Scientist: The target is the phosphocarrier protein HPr: MVEKNITIANPSGLHTRPAKRIVDVARAFASEITFIKEGRDGSAKNLLKLMKLGITLGNTITVRCEGEDESAALESISAALASLSE

The starting nanobody, numbered sequentially along its chain, is: QVQLQESGGGSVQPGGSLTLSCAASGYPFGLVFIGWFRQAPGKENEGVAAIFGYSGKTTYADSVKGRFTISRDNAKDTVYLRMNSLKPEDTAIYYCASGFTSSLDPEDWDYWGQGTQVTVSS

Computed backbone of the complex, before any changes:
């Protein structure tokens, strides 16, 4: 299991379109990928659960990856989050 | 900064084959999707195929399934589009693109190459 704290920098946070981009990346990995915000969590592979976390600009979340490709998953999700512009 | 360079375009007769190459740099190749798109004269840009660098997971447009194959060579940071059974309607400028999406919607993609012309003349 690997994890990292990431502060959300895009204006919309993880609303529909940014969230779909994260889900697309997450589903490309075999690992479980969990976003954690203030004690609540959701799978990054499920769009509705991810959006229900209410992640907005300036929030710090924990990205947790567990599985055979956990390190690659964390690196790719971190890069995807950093690439969000809207 | 991400840079994408297409090559391998040209003219072929109907039923012919071509292989396009997309060399990628400026981002870890395994962390992104690479997609092929095409734009025929007077038509909208449309997605053809996409591949994820790490897993090799692929997506194809229905119009090219069974005829086109997207593949990758991680040692060369290069994605290929092998196009078989080419038709006049495949005539277009072909672009590679990179992004964090498997979508075939051009608006979802971040970085684009310059394009390479494919002409299938009857």
């Amino acid at each position: 299991m690997v994890e990292k704290n990431i502060t959300i920098a895009n204006p919309s946070g993880l609303h529909t379109r940014p969230a779909k981009r994260i889900v697309d990346v997450a589903r490309a990995f075999a690992s479980e990928i969990t976003f954690i915000k203030e004690g609540r969590d959701g799978s990054a592979k499920n769009l509705l659960k991810l959006m229900k976390l209410g992640i907005t600009l300036g929030n710090t979340i924990t990205v947790r990856c567990e599985g055979e490709d956990e390190s690659a998953a964390l690196e790719s999700i971190s890069a995807a989050l950093a690439s969000l512009s809207e | 900064q991400v840079q994408l360079q297409e090559s391998g375009g040209g003219s072929v007769q109907p039923g012919g084959s071509l292989t396009l190459s997309c060399a990628a740099s400026g981002y870890p190749f395994g962390l992104v999707f690479i997609g092929w798109f095409r734009q025929a004269p007077g038509k909208e840009n449309e997605g053809v195929a996409a591949i994820f660098g790490y897993s090799g997971k692929t997506t194809y447009a229905d119009s090219v399934k069974g005829r086109f194959t997207i593949s990758r060579d991680n040692a060369k940071d290069t994605v290929y589009l092998r196009m078989n059974s080419l038709k006049p309607e495949d005539t277009a400028i072909y672009y590679c693109a990179s992004g964090f999406t498997s979508s075939l919607d051009p608006e979802d993609w971040d970085y684009w190459g310059q394009g390479t012309q494919v002409t299938v003349s009857s």

Colleague: The structures and the effect of each change are inferred from computational predictions, not measured.

Scientist: What does K57R do in the nanobody's CDR2?

Colleague: Predicted binding is essentially unchanged. Lysine only grazes target R27, whereas arginine hydrogen-bonds to its backbone, and binder S55 gains a hydrogen bond to the backbone of target A28. These bonds bring no clear advantage, so the starting sequence remains the template.

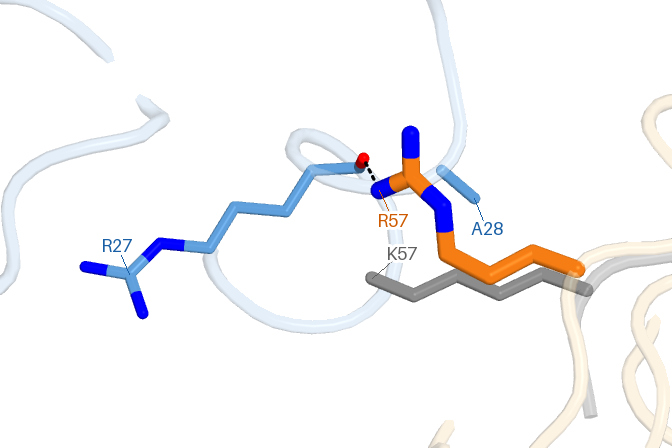
K57R near target R27 and A28, with the old side chain gray, the new one orange and target residues blue. In every panel, a dashed line is a polar contact in that particular model; the description keeps to bonds found in a majority of the models.

Scientist: What about L31H/S102N, in CDR1 and CDR3?

Colleague: The pair is predicted to improve binding and becomes the template. Like leucine, H31 packs against target E75 and S76 and hydrogen-bonds to S76, but it also reaches A79. Position 102 still only brushes target D24. Elsewhere, binder F52 picks up target V25 and binder S55 bonds to the A28 backbone, while binder D108 loses its salt bridge to R17. The broader packing may help, though neither change can be credited alone.

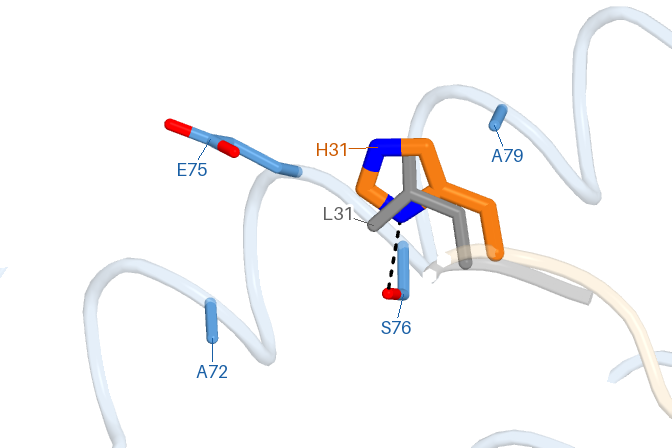
L31H with target A72, E75, S76 and A79.

Scientist: And N102D on that template?

Colleague: Predicted binding is reduced, so N102 stays. Aspartate puts a negative charge close to target D24, where asparagine is neutral. Repulsion probably outweighs the packing that binder Y54 gains against target D69.

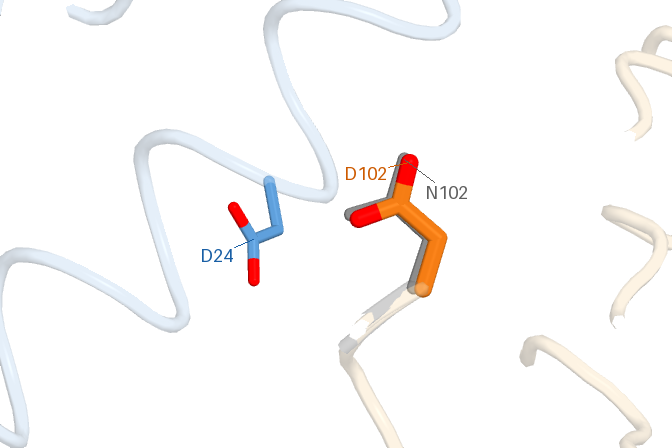
N102D beside target D24.

Scientist: How does G30I/F100Y fare?

Colleague: It is predicted to boost binding greatly, and both changes are carried forward. In CDR1, I30 skims target S76 just as glycine does. In CDR3, Y100 keeps phenylalanine's packing against the target's helical residues V25, A79, A80 and S83. Binder D108 also recovers its salt bridge to R17. These similar contacts don't readily explain so large a gain, or show which change supplies it.

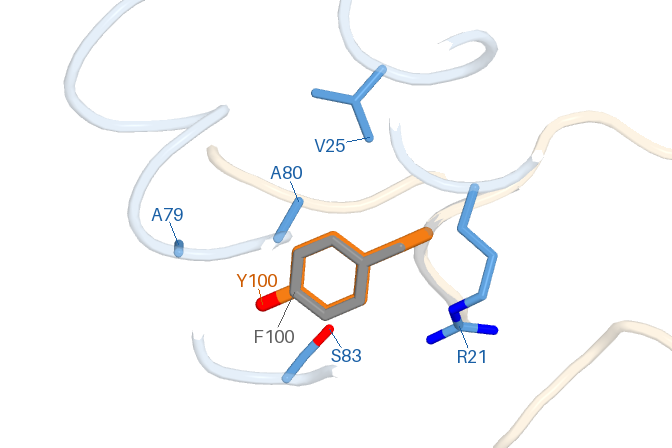
F100Y with target R21, V25, A79, A80 and S83.

Scientist: What happens with F33L/S103H?

Colleague: There is a large predicted loss. In the template, CDR1's F33 rests against target D24 and V25, while CDR3's S103 hardly meets D24. The variant cannot be placed reliably on the target, so its contacts are unknown. Losing the aromatic ring could be responsible, but so could the bulkier histidine.

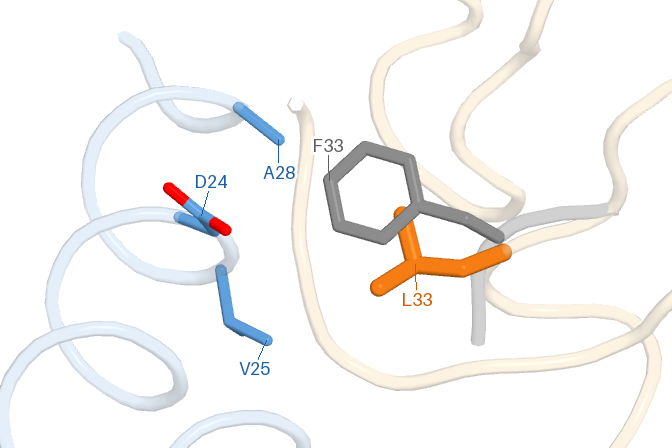
F33L overlaid on the template's pose, with target D24, V25 and A28.

Scientist: And K57W/D110Q?

Colleague: It is predicted to impair binding severely. In this template, K57 hydrogen-bonds to the backbone of target R27 and lies against A28, and CDR3's D110 forms a salt bridge with target R21. Glutamine removes that negative charge and tryptophan adds rigid bulk. Either might matter, and no dependable binding arrangement emerges.

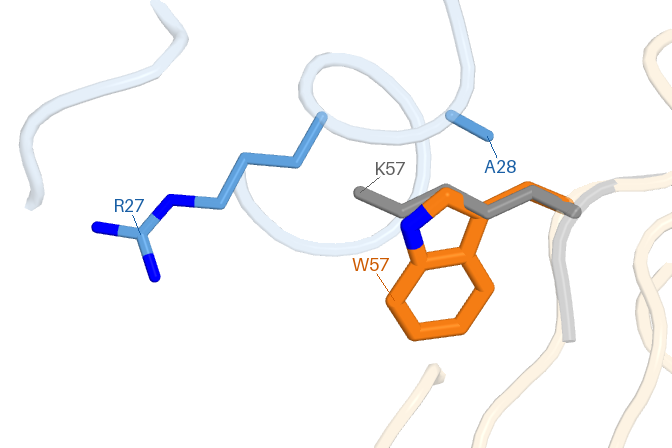
K57W overlaid on the template's pose, with target R27 and A28.

Scientist: What does S103L/D108G do within CDR3?

Colleague: Predicted binding falls sharply. G108 gives up the salt bridge to target R17 and only grazes R21, while L103 has no consistent target contact. Binder F52 also loses its packing against V25. The missing charge pair is a plausible cause, though the leucine may contribute.

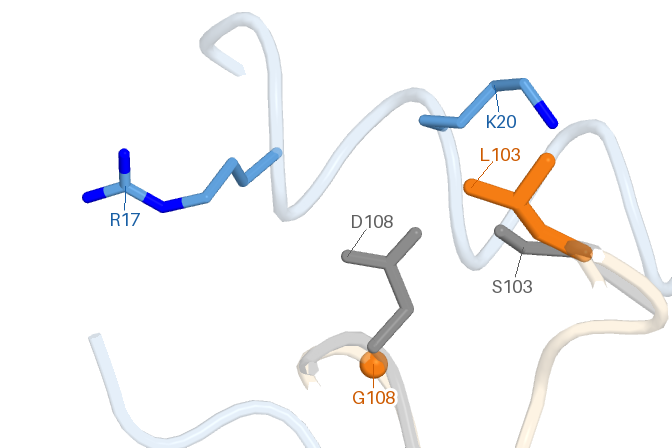
S103L/D108G with target R17 and K20.

Scientist: What about F52L alone?

Colleague: That is predicted to diminish binding greatly. CDR2's F52 covers target V25, A28 and F29, and with leucine the nanobody's placement becomes uncertain. Both side chains are hydrophobic, so this patch seems to need the size or flat shape of the ring.

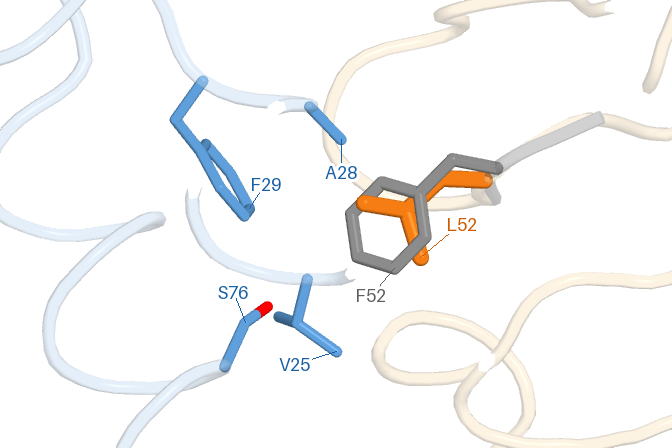
F52L with target V25, A28, F29 and S76.

Scientist: And S55G, in the same loop?

Colleague: Predicted binding is improved, and this variant becomes the template. Serine hydrogen-bonds to the backbone of target A28, whereas glycine makes no persistent contact, so the contacts don't explain the gain. Perhaps glycine lets CDR2 adopt a more comfortable turn.

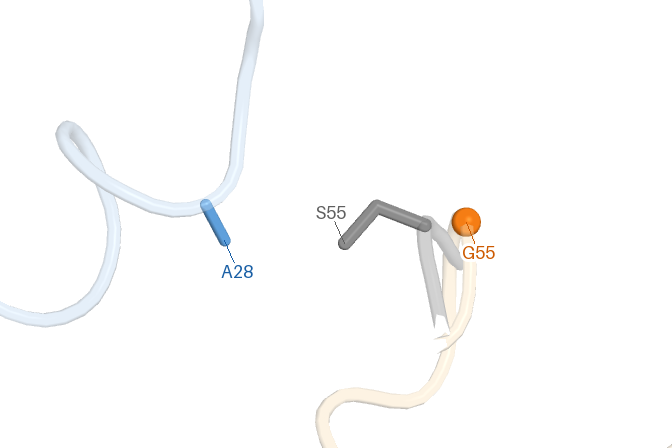
S55G beside target A28.

Scientist: How does Y100I compare?

Colleague: It brings a large predicted loss. Y100 now spans target R21, V25, A79, A80 and S83, but isoleucine retains only R21. A shorter, branched side chain apparently cannot bridge this helical surface as phenylalanine and tyrosine do.

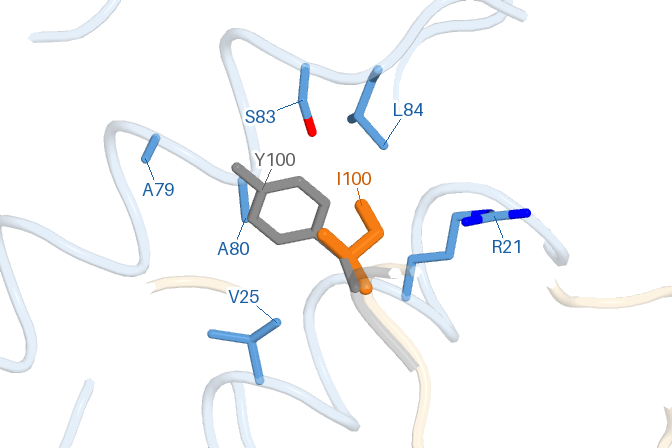
Y100I with target R21, V25, A79, A80, S83 and L84.

Scientist: What follows from I30R/Y54A?

Colleague: Predicted binding is greatly reduced. CDR2's Y54 lies against target F29, D69 and A72, and alanine holds none of those contacts. Position 30 stays peripheral, with arginine brushing target E75 as well as S76. The lost ring is the likelier cause, although the pair doesn't isolate it.

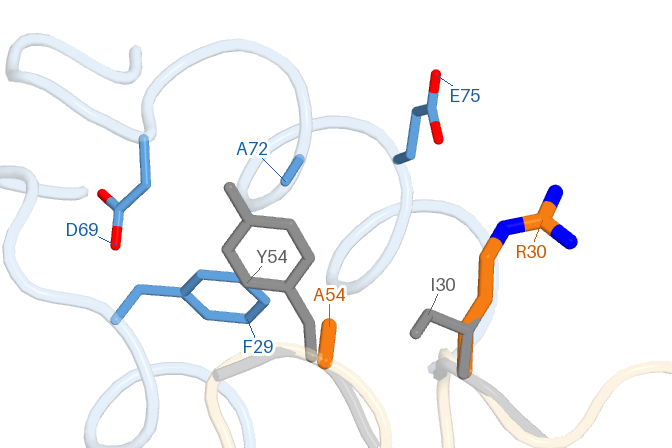
I30R/Y54A with target F29, D69, A72 and E75.

Scientist: And T101L/N102R in CDR3?

Colleague: The pair is predicted to impair binding strongly. T101 hydrogen-bonds to target D24, while leucine, lacking a hydroxyl, packs against K20 and R21 instead. R102 turns a glancing contact with D24 into packing and a backbone hydrogen bond. However, binder F33 loses target V25 and binder Y100 loses A79, suggesting that the new contacts come at the expense of the aromatic fit.

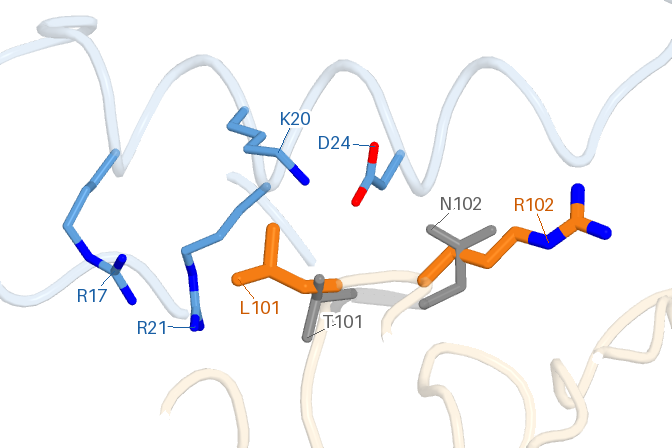
T101L/N102R with target R17, K20, R21 and D24.

Scientist: What does T101P do by itself?

Colleague: It also gives a large predicted loss, with no trustworthy model of the complex. Proline has neither a hydroxyl nor a backbone NH to offer target D24, and it restricts the loop's shape. Either effect could explain the result.

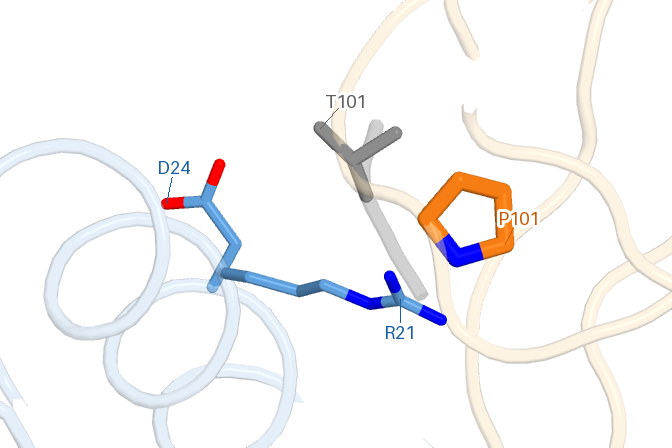
T101P with target R21 and D24.

Scientist: How about F33E/N102W?

Colleague: Predicted binding drops steeply, and the variant's position on the target is unresolved. Glutamate replaces the ring lying on target D24 and V25 with a charge that D24 could repel. Tryptophan adds bulk where asparagine only skims D24. Their effects can't be separated.

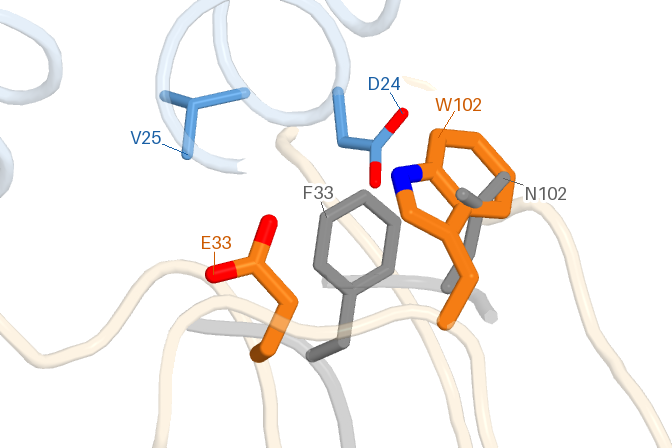
F33E/N102W with target D24 and V25.

Scientist: And Y54W/Y100K?

Colleague: This is predicted to diminish binding severely, leaving no reliable contacts to inspect. Tryptophan may fit poorly in Y54's place against target F29, D69 and A72. Lysine would bring a positive charge to Y100's largely nonpolar site, next to target R21. Both explanations are tentative.

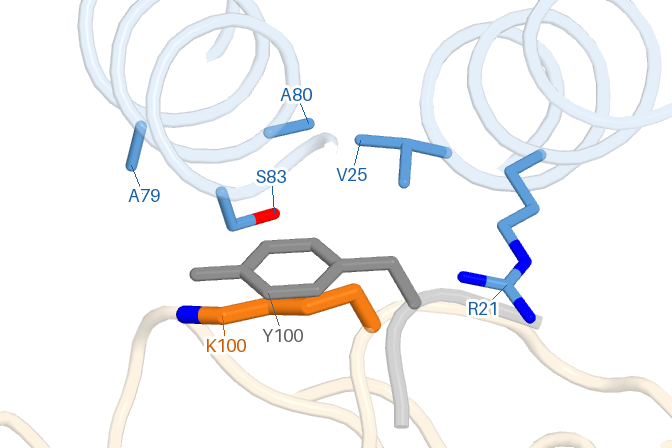
Y100K with target R21, V25, A79, A80 and S83.

Scientist: What is the effect of S103V?

Colleague: Predicted binding is reduced. Serine lightly touches target D24, and valine lightly touches both K20 and D24, so the contacts offer little explanation. A small polar residue may better suit the loop beside this charged surface.

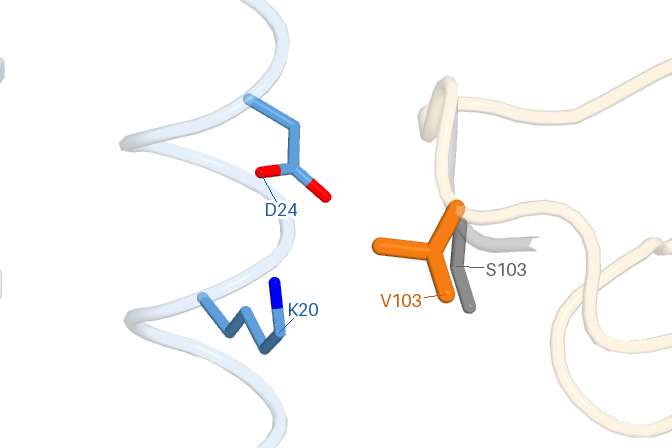
S103V with target K20 and D24.

Scientist: What about F52R?

Colleague: There is a large predicted loss, and the nanobody has no well-defined placement. Arginine would put a charge on the hydrophobic patch of target V25, A28 and F29. Together with F52L, this suggests a preference for an aromatic ring.

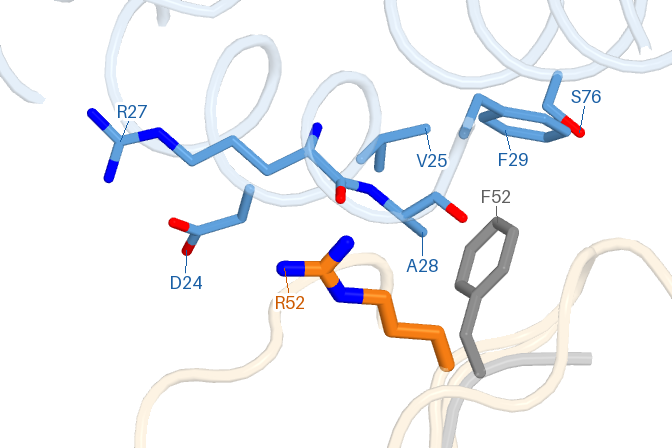
F52R overlaid on the template's pose, with target D24, V25, R27, A28, F29 and S76.

Scientist: And K57Y/T101A?

Colleague: It is predicted to impair binding greatly. Y57 trades lysine's hydrogen bond to the backbone of target R27 for packing against A28. A101 loses threonine's hydrogen bond to target D24, although binder N102 gains packing and a backbone hydrogen bond there. Those gains apparently don't compensate, and either change could carry the cost.

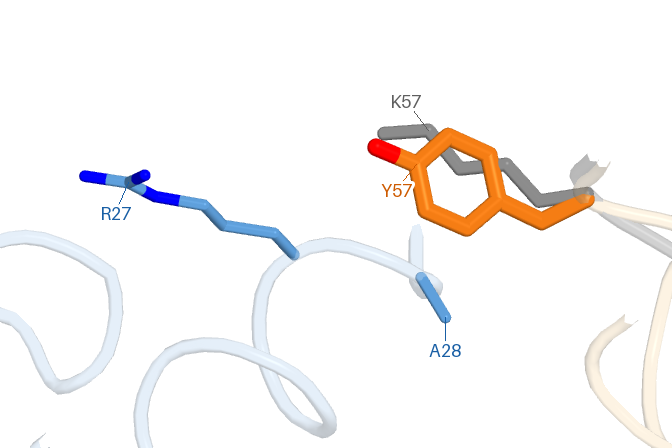
K57Y with target R27 and A28.

Scientist: Which design comes out best overall?

Colleague: The template carrying G30I/L31H/S55G/F100Y/S102N, which has a confidently modelled interface and greatly improved predicted binding over the start: QVQLQESGGGSVQPGGSLTLSCAASGYPFIHVFIGWFRQAPGKENEGVAAIFGYGGKTTYADSVKGRFTISRDNAKDTVYLRMNSLKPEDTAIYYCASGYTNSLDPEDWDYWGQGTQVTVSS

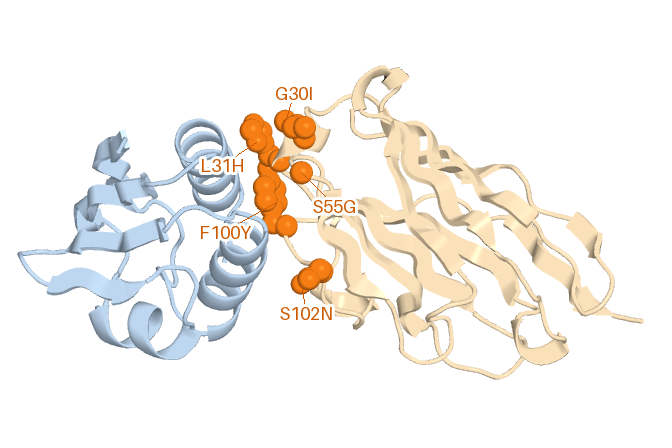
The final complex, with the target pale blue, the binder pale orange and side chains that differ from the start as orange spheres.

Scientist: So what does this target want from a binder?

Colleague: The predictions favor aromatic side chains spread across its mostly helical face. Single changes give the clearest support to binder F52, against target V25, A28 and F29, and binder Y100, against R21, V25, A79, A80 and S83. Paired changes also point to binder F33 against D24 and V25, Y54 against F29, D69 and A72, and H31 against E75, S76 and A79.

Around those rings, the favored design has polar partners: binder T101 hydrogen-bonds to target D24, and acidic D108 and D110 pair with target R17 and R21. Lysine or arginine serves at binder position 57, beside the R27 backbone, while glycine is preferred at 55 and serine at 103.

The predictions argue against swapping the rings for aliphatic or charged side chains, replacing T101, enlarging position 103 or putting a negative charge near target D24. Neutralizing D108 or D110 also looks unfavorable, though that evidence comes only from paired changes.